The starting design was a 74-residue minibinder of four helices, modelled against a cyclic diguanosine monophosphate-binding protein from Psychromonas. All structures and outcomes described here were computed, and none was measured in an assay.

Target sequence: MSERRKFSRISFSGHCYLSEKVDTQETQWNSELLDISLNGALIKRPDQWQDHDNKALQFNLKFENSDVELRIKSVVCHQEKTCLGIKFIALSLESISHIKRLVQLNLADESLLNREISQLINIDPE

Starting binder sequence: SPLTMGSVLLQALSLLEEEGLEEQAEEIARRYIEIIKIEDPEERVRTFVSSMRIVWKDARGELRRFLESVLAQQ

Modelled complex:
Amino acid sequence: MSERRKFSRISFSGHCYLSEKVDTQETQWNSELLDISLNGALIKRPDQWQDHDNKALQFNLKFENSDVELRIKSVVCHQEKTCLGIKFIALSLESISHIKRLVQLNLADESLLNREISQLINIDPE
Amino acid sequence: SPLTMGSVLLQALSLLEEEGLEEQAEEIARRYIEIIKIEDPEERVRTFVSSMRIVWKDARGELRRFLESVLAQQ
């Protein structure tokens, strides 16, 4: 039980890729997930990525040591030197369920983040 | 739009790259990949905010001004 729970928590590695299929040709760009919500994802900019027009692509999220893979119709909405912003176009019910679980496990953060940022801004809170 | 570590990271990366601080941008992105794996939310958030301080070093209050602008968007 303990080792299975430990392995399951570690199995979310953050590995992801973008894919584009035109006729019979498929291109993939491997990356790492930086953040995710129901609206989109932030990923590390892939090494071979060349900026291009905002076309529909597939965002793919794999779980390490698991058969689970999410495949989500998406567009690249932000292109920076270090990261890409991904906007989800359509989510299946299965994808929503998995993303909600990821968000719940990793992002009970808004009030904590506000607190920690406010503390850093105020070196000596009065 | 909600305040999240990802939204803060994206804004930080954009600013650092505009200022030509690409090494700092790469470092904070690299640290972030490990930080999002932290299961405890309080440790995760504290480590993220500390990482910005470490990477940015807050010369002349640049990090402070950035973070103030982030909070003002709420």

Binder helices 1 and 2 lay across the target's strands, around target Leu34 and Leu42, and reached the target loop from Glu80 to Thr82. Helices 3 and 4 rested on a helical stretch of the target, where nonpolar side chains met target Leu113, Ile117, Leu120 and Ile121, and salt bridges formed with target Asp109, Arg115 and Glu116. Each step made one or more substitutions in the incumbent, the best binder so far, and was judged against it.

The first step, Leu9Gln/Glu17Lys/Pro41Ala/Arg44Gly, was predicted to be detrimental. Binder Leu9 had rested on target Leu34, and binder Glu17 had hydrogen-bonded to the backbone of target Lys81 despite the like charge of target Glu80 nearby. In binder helix 3, Pro41 had made only glancing contact, while Arg44 had paired with target Asp109. The variant could not be placed reliably. Giving up a nonpolar contact and a salt bridge may have outweighed any relief of repulsion, but no single substitution could be blamed.

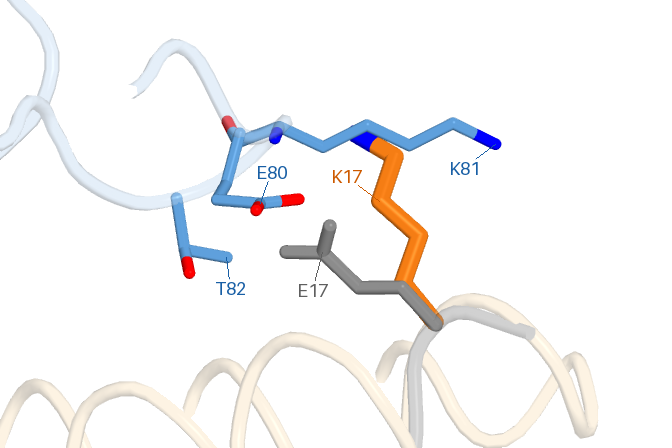
Glu17Lys near target Glu80, Lys81 and Thr82, with the variant laid onto the earlier pose; the old side chain is gray, the new one orange and the target's residues blue. Only one of the repeated predictions is pictured each time, with dashes for its possible hydrogen bonds; the text counts only contacts that most of the models share.

Phe48Val was expected, if tested, to come out behind the incumbent. The phenylalanine in binder helix 3 had leaned on target Leu113, and the variant yielded no trustworthy pose. The much smaller valine may have left a hollow at the interface or within the binder itself.

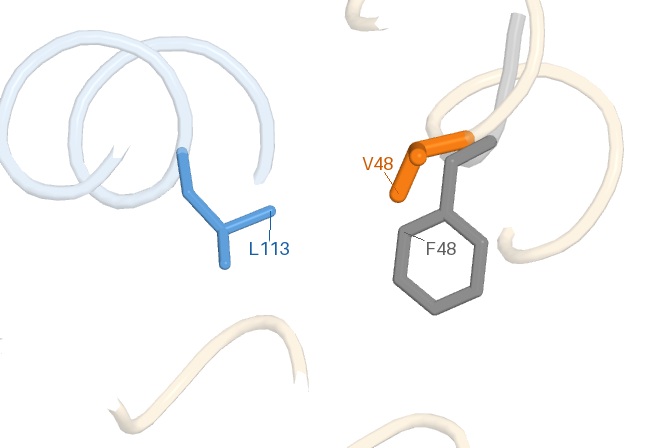
Phe48Val beside target Leu113, with the variant laid onto the earlier pose.

Glu39Leu left the design a weaker binder in the prediction. From the loop between binder helices 2 and 3, the glutamate had formed a salt bridge with target Arg9. The variant's placement was uncertain, but leucine has no charge to offer an arginine, which plausibly accounted for the loss.

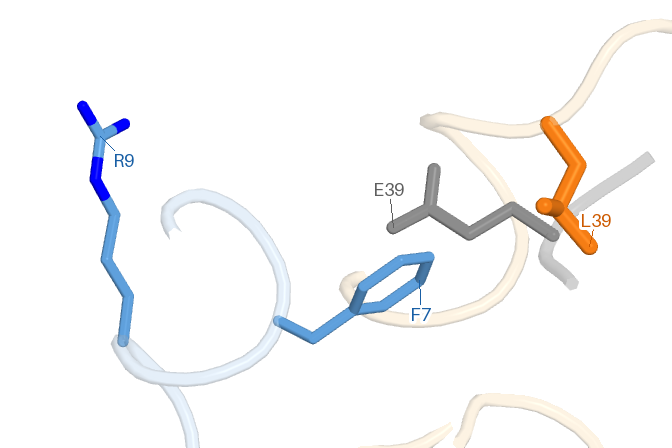
Glu39Leu with target Phe7 and Arg9.

Compared with the incumbent, the binder carrying Ala29Gln showed a gain in predicted affinity, and it became the new incumbent. The alanine in binder helix 2 had only grazed target Leu34, whereas the glutamine reached target Lys44. A longer, polar side chain apparently suited this edge of the strands. The gain came even though binder Leu13 drew away from target Cys83, binder Glu26 left target Thr82, and binder Glu17 lost its hydrogen bond to the target backbone.

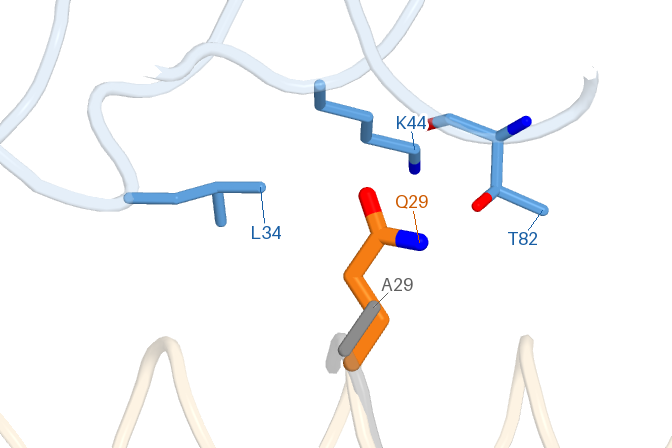
Ala29Gln among target Leu34, Lys44 and Thr82.

With Arg46Tyr, computed binding moved in neither direction, and the incumbent stood. The arginine in binder helix 3 had formed a salt bridge with target Glu116 while lying close to the like charge of target Arg115. Tyrosine still touched the glutamate but carried no charge, and the bridge from binder Glu42 to target Arg115 also disappeared. Lost attraction and relieved repulsion may have roughly cancelled.

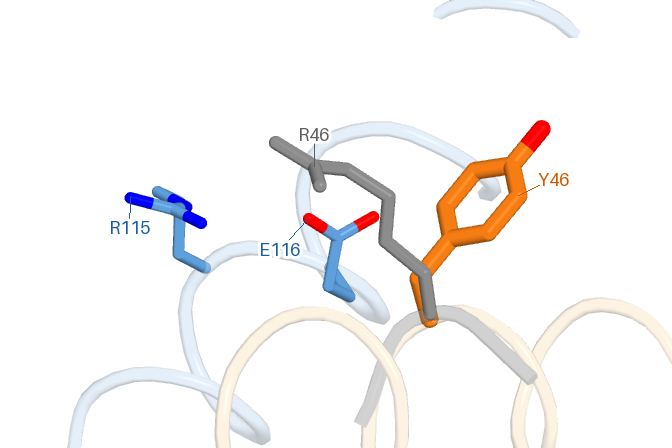
Arg46Tyr beside target Arg115 and Glu116.

Arg64Lys was predicted to be inconsequential and was not kept. In binder helix 4, the arginine had both lain against target Ile121 and donated a hydrogen bond to its backbone. Lysine preserved the packing and the positive charge without that bond, which suggested that the bond contributed little.

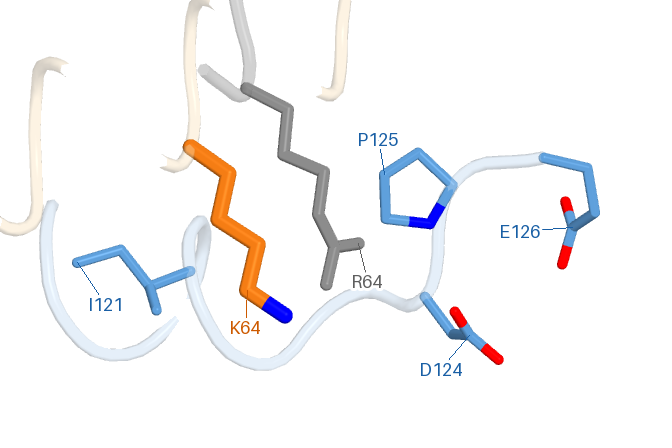
Arg64Lys with target Ile121, Asp124, Pro125 and Glu126.

Put to a test, Gln74Tyr was expected to fall far behind the incumbent. This C-terminal binder residue had hydrogen-bonded to target Asn114 in the starting design, but by now it merely brushed target Glu110. No dependable pose emerged for the tyrosine variant, and so slight a contact did not explain so large a loss.

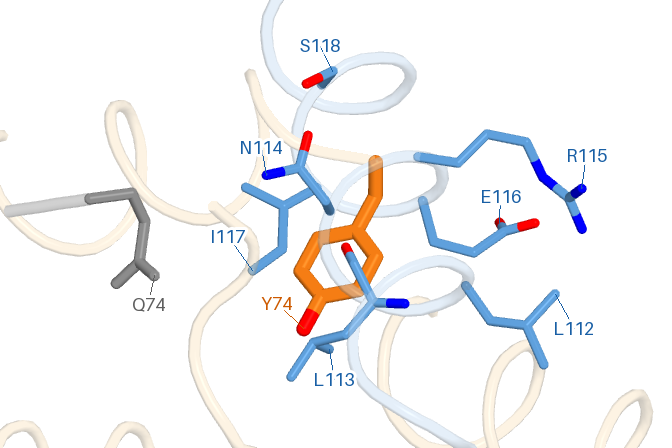
Gln74Tyr near target Leu112 through Ser118, with the variant laid onto the earlier pose.

Arg53Gln left an equally good binder in the prediction, so the arginine stayed. Both side chains reached from binder helix 3 to target Leu120, and in the variant binder Leu13 regained its contact with target Cys83. The methylene groups common to arginine and glutamine were probably enough to cover the target leucine, with no need for a charge.

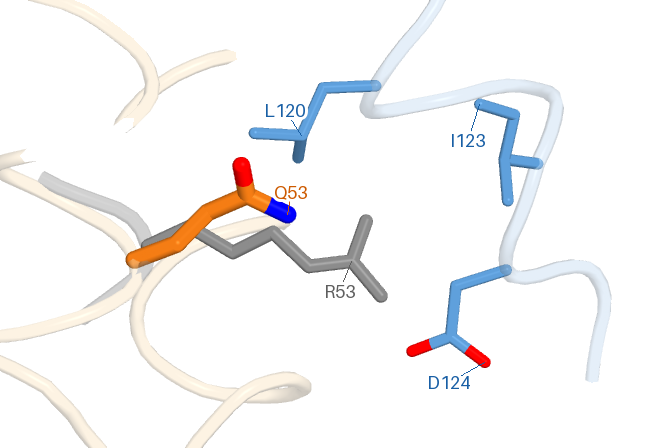
Arg53Gln with target Leu120, Ile123 and Asp124.

Relative to the incumbent, the Leu71Phe binder showed essentially no change in computed affinity and was set aside. The leucine in binder helix 4 had sat against target Ile117, Ser118 and Ile121, and the ring kept these neighbours while adding target Asn114. Elsewhere, binder Leu3, Leu9 and Val49 parted from target Glu110, Leu34 and Leu120, respectively. The extra bulk seemed to redistribute contact without improving the overall fit.

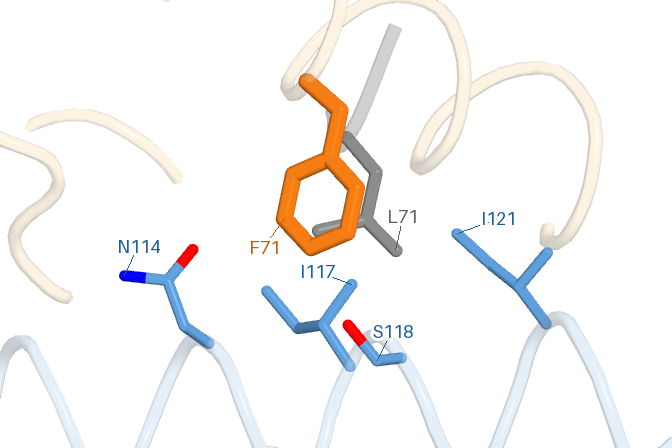
Leu71Phe among target Asn114, Ile117, Ser118 and Ile121.

Leu10Arg sent predicted binding sharply upward and joined Ala29Gln in the incumbent. The leucine in binder helix 1 had rested on target Leu42. Arginine retained that contact and added a salt bridge to target Asp35, as its long hydrocarbon stem and charged tip allow where a nonpolar patch adjoins an acid. Binder Thr4 also met target Leu107, binder Ala25 met target Thr82, and binder Glu17 recovered its bond to the backbone of target Lys81. The benefit may therefore have combined charge pairing with better seating of the whole binder.

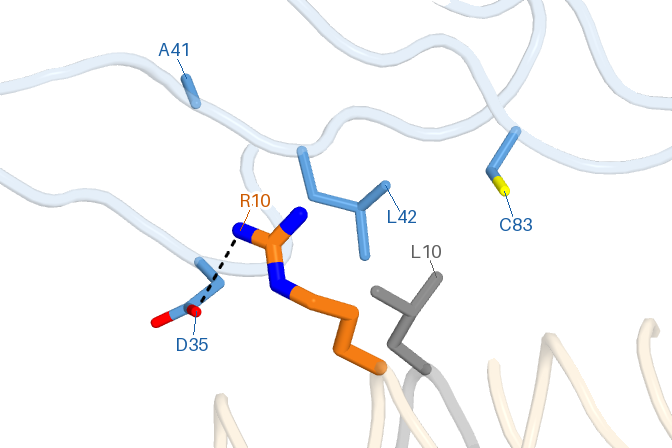
Leu10Arg with target Asp35, Ala41, Leu42 and Cys83.

The computed verdict on Gln24Glu was that it was inconsequential, and it was not carried forward. Neither side chain at this site in binder helix 2 made lasting contact with the target, so the added charge presumably had little to attract or repel.

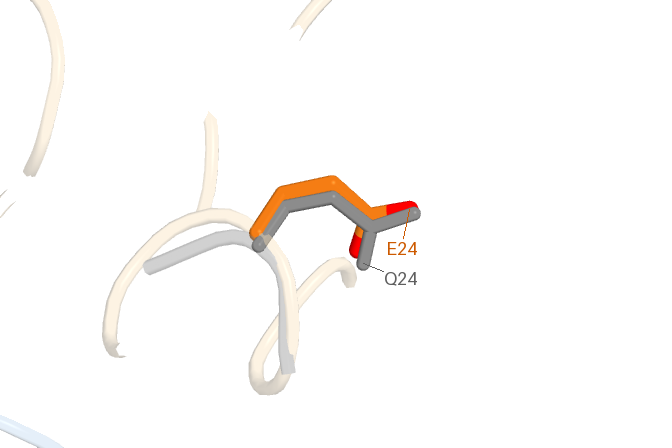
Gln24Glu, with no target residue close enough to be drawn.

Tyr32Arg/Ile36Leu/Glu39Asp/Val49Ile was expected to trail the incumbent by a wide margin if tested. Binder Arg32 still lay on target Leu34 but lacked the tyrosine's hydrogen bond to its backbone. Binder Leu36 only skimmed target Phe12 and Leu33, where the isoleucine had pressed against the phenylalanine. Binder Asp39 settled on target Ser8 in place of faint contacts with target Lys6 and Arg9, and binder Ile49 kept target Glu116 but lost target Leu120. Contacts made by binder Thr4, Leu9 and Glu17 also lapsed. The fit appeared to loosen in several places, although the share of each substitution was unknown.

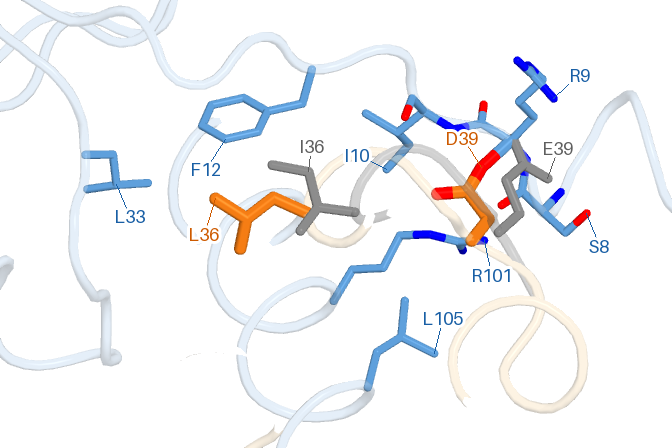
Glu39Asp and Ile36Leu near target Ser8, Arg9, Phe12 and Leu33, with the old binder laid onto the new pose.

Leu3Asn/Arg10His/Leu13Tyr/Ile36Val left a binder predicted to be far weaker. Binder Asn3 exchanged the leucine's packing against target Leu113 and Asn114 for a hydrogen bond from its backbone to target Glu110. Binder His10 stayed on target Leu42 and bonded to target Glu80, but the bridge to target Asp35 was gone. Binder Tyr13 bonded to target Thr82, where the leucine had made only light contacts, and binder Val36 touched target Ser13 as well as Phe12. Binder Thr4 left target Leu107 and, with binder Ser7, bonded to target Asp35, while binder Glu17 lost its bonds to the target loop. The new hydrogen bonds seemingly did not repay these losses, perhaps because polar groups must shed water to form them.

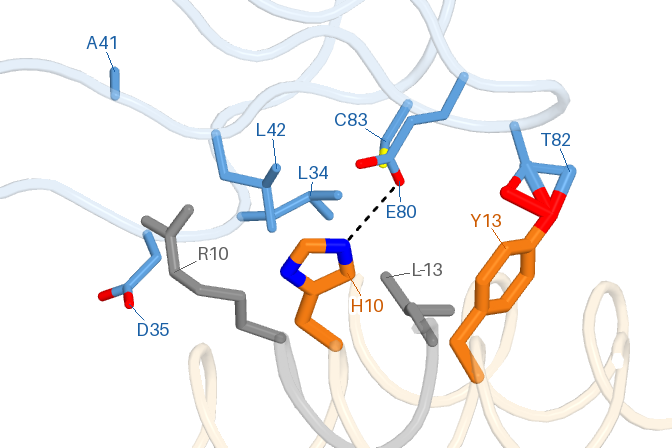
Arg10His and Leu13Tyr near target Leu34, Asp35, Leu42, Glu80 and Thr82.

Against the incumbent, the binder carrying Leu3Tyr showed a large loss of predicted affinity. In the binder's N-terminal loop, tyrosine kept the leucine's contacts with target Leu113 and Asn114, hydrogen-bonded to the latter and reached target Glu110. Binder Gln29 and Val49 also gained contact with target Lys44 and Ile117, respectively. These additions did not explain the result. However, binder Glu17 and Ala25 lost contacts with the target loop at Lys81 and Thr82, so the larger ring may have shifted the binder at that loop's expense.

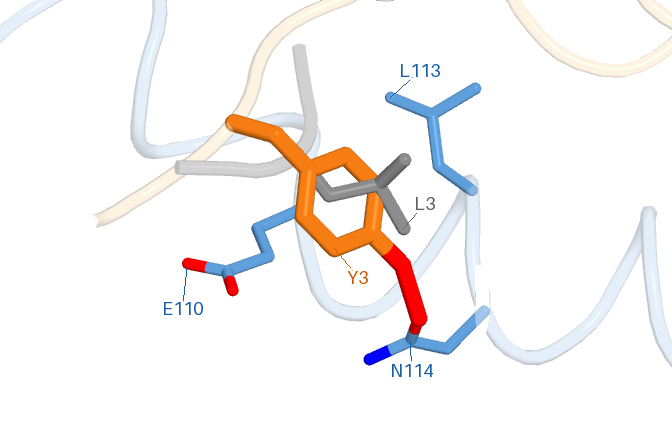
Leu3Tyr with target Glu110, Leu113 and Asn114.

For Ile35Ala/Ile36Lys/Pro41Ala/Ala59His, the direction of computed binding was upward, and all four substitutions entered the incumbent. Binder positions 35 and 59 had no persistent contact with the target before or after, and position 41 remained at the fringe of target Asp109 and Leu112. Binder Lys36 gave up the isoleucine's packing against target Phe12 and just reached target Asn106. Elsewhere, binder Glu39 closed on target Arg9, binder Arg44 moved clear of that same positive charge, and binder Arg53 met target Asp124, although binder Phe48 left target Leu113. A better arrangement of charges was a plausible cause, but no individual substitution could be credited.

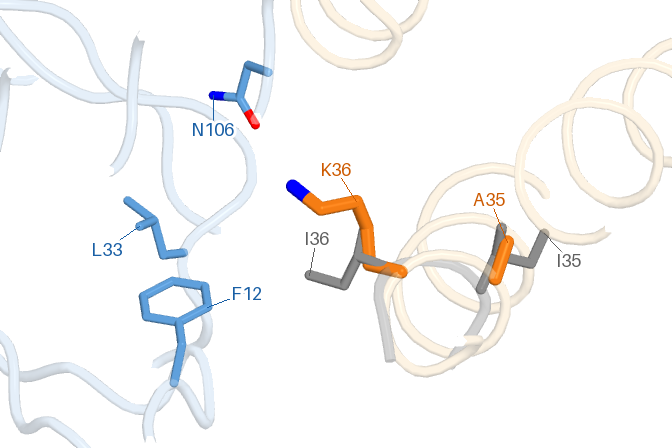
Ile36Lys and Ile35Ala with target Phe12, Leu33 and Asn106.

Ile33Val was judged inconsequential by the prediction, and the isoleucine remained. From binder helix 2 it had covered target Glu32 and Leu34, whereas the shorter valine reached only the glutamate. Binder Arg53 also slipped off target Asp124. Neither lost contact appeared essential.

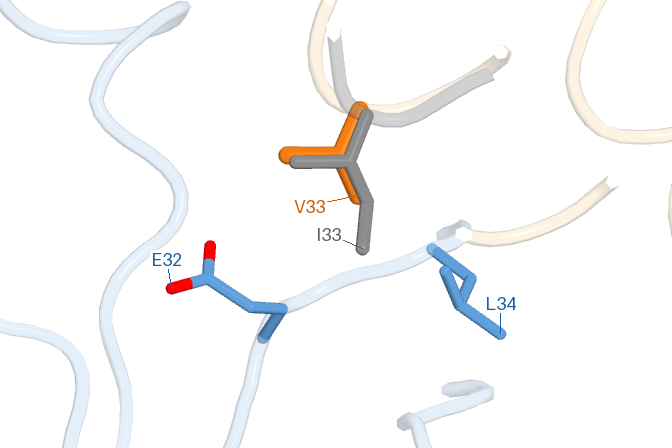
Ile33Val beside target Glu32 and Leu34.

Pro2Ile was expected to come out level with the incumbent if tested, and it was not adopted. Near the binder's N terminus, proline and isoleucine both lay against target Leu107, suggesting that either nonpolar side chain could supply the contact.

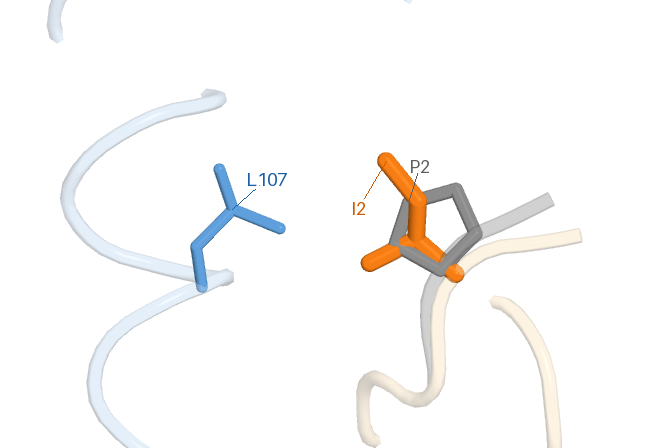
Pro2Ile beside target Leu107.

The best design overall thus carried Leu10Arg/Ala29Gln/Ile35Ala/Ile36Lys/Pro41Ala/Ala59His. It was predicted to bind far better than the starting design, and its interface was modelled with confidence.

Final binder sequence: SPLTMGSVLRQALSLLEEEGLEEQAEEIQRRYIEAKKIEDAEERVRTFVSSMRIVWKDHRGELRRFLESVLAQQ

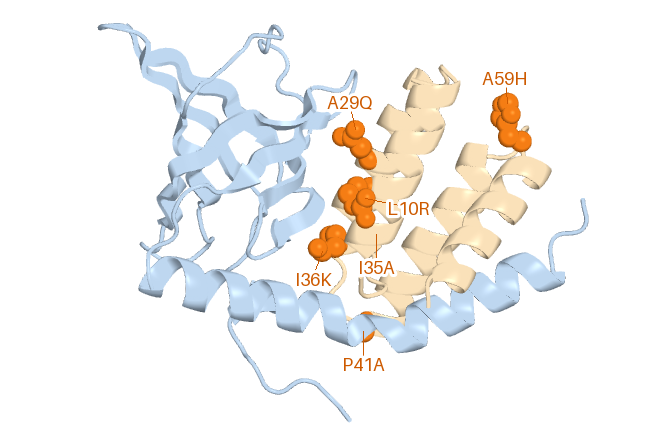
The whole final complex, with the target pale blue, the binder pale orange and the side chains that differ from the start as orange spheres.

Taken together, the predictions favored a binder that engaged both the target's strands and its helical stretch. On the strand side, the clearest preferences were for arginine at binder position 10 and glutamine at 29. Their partners varied between models: in the final complex, binder Arg10 lay on target Leu42 without the earlier bridge to target Asp35, and binder Gln29 touched target Leu34 and hydrogen-bonded to target Thr82. Binder Leu9 and Tyr32 also covered target Leu34, while binder Glu17 held the neighbouring target loop. On the helical side, the nonpolar binder residues Leu3, Met5, Val45, Val49, Leu67 and Leu71 carried much of the packing, bordered by salt bridges such as those from binder Glu39 to target Arg9 and binder Arg44 to target Asp109.

The predictions tolerated the single substitutions tried at binder positions 2, 24, 33, 46, 53, 64 and 71. They disfavored tyrosine at 3 or 74, valine in place of Phe48 and leucine in place of Glu39, as well as the combined substitutions that disturbed several established contacts. Above all they favored long polar or charged side chains where nonpolar target surface adjoined a suitable polar partner, whereas extra bulk or new hydrogen bonds alone did not ensure a gain.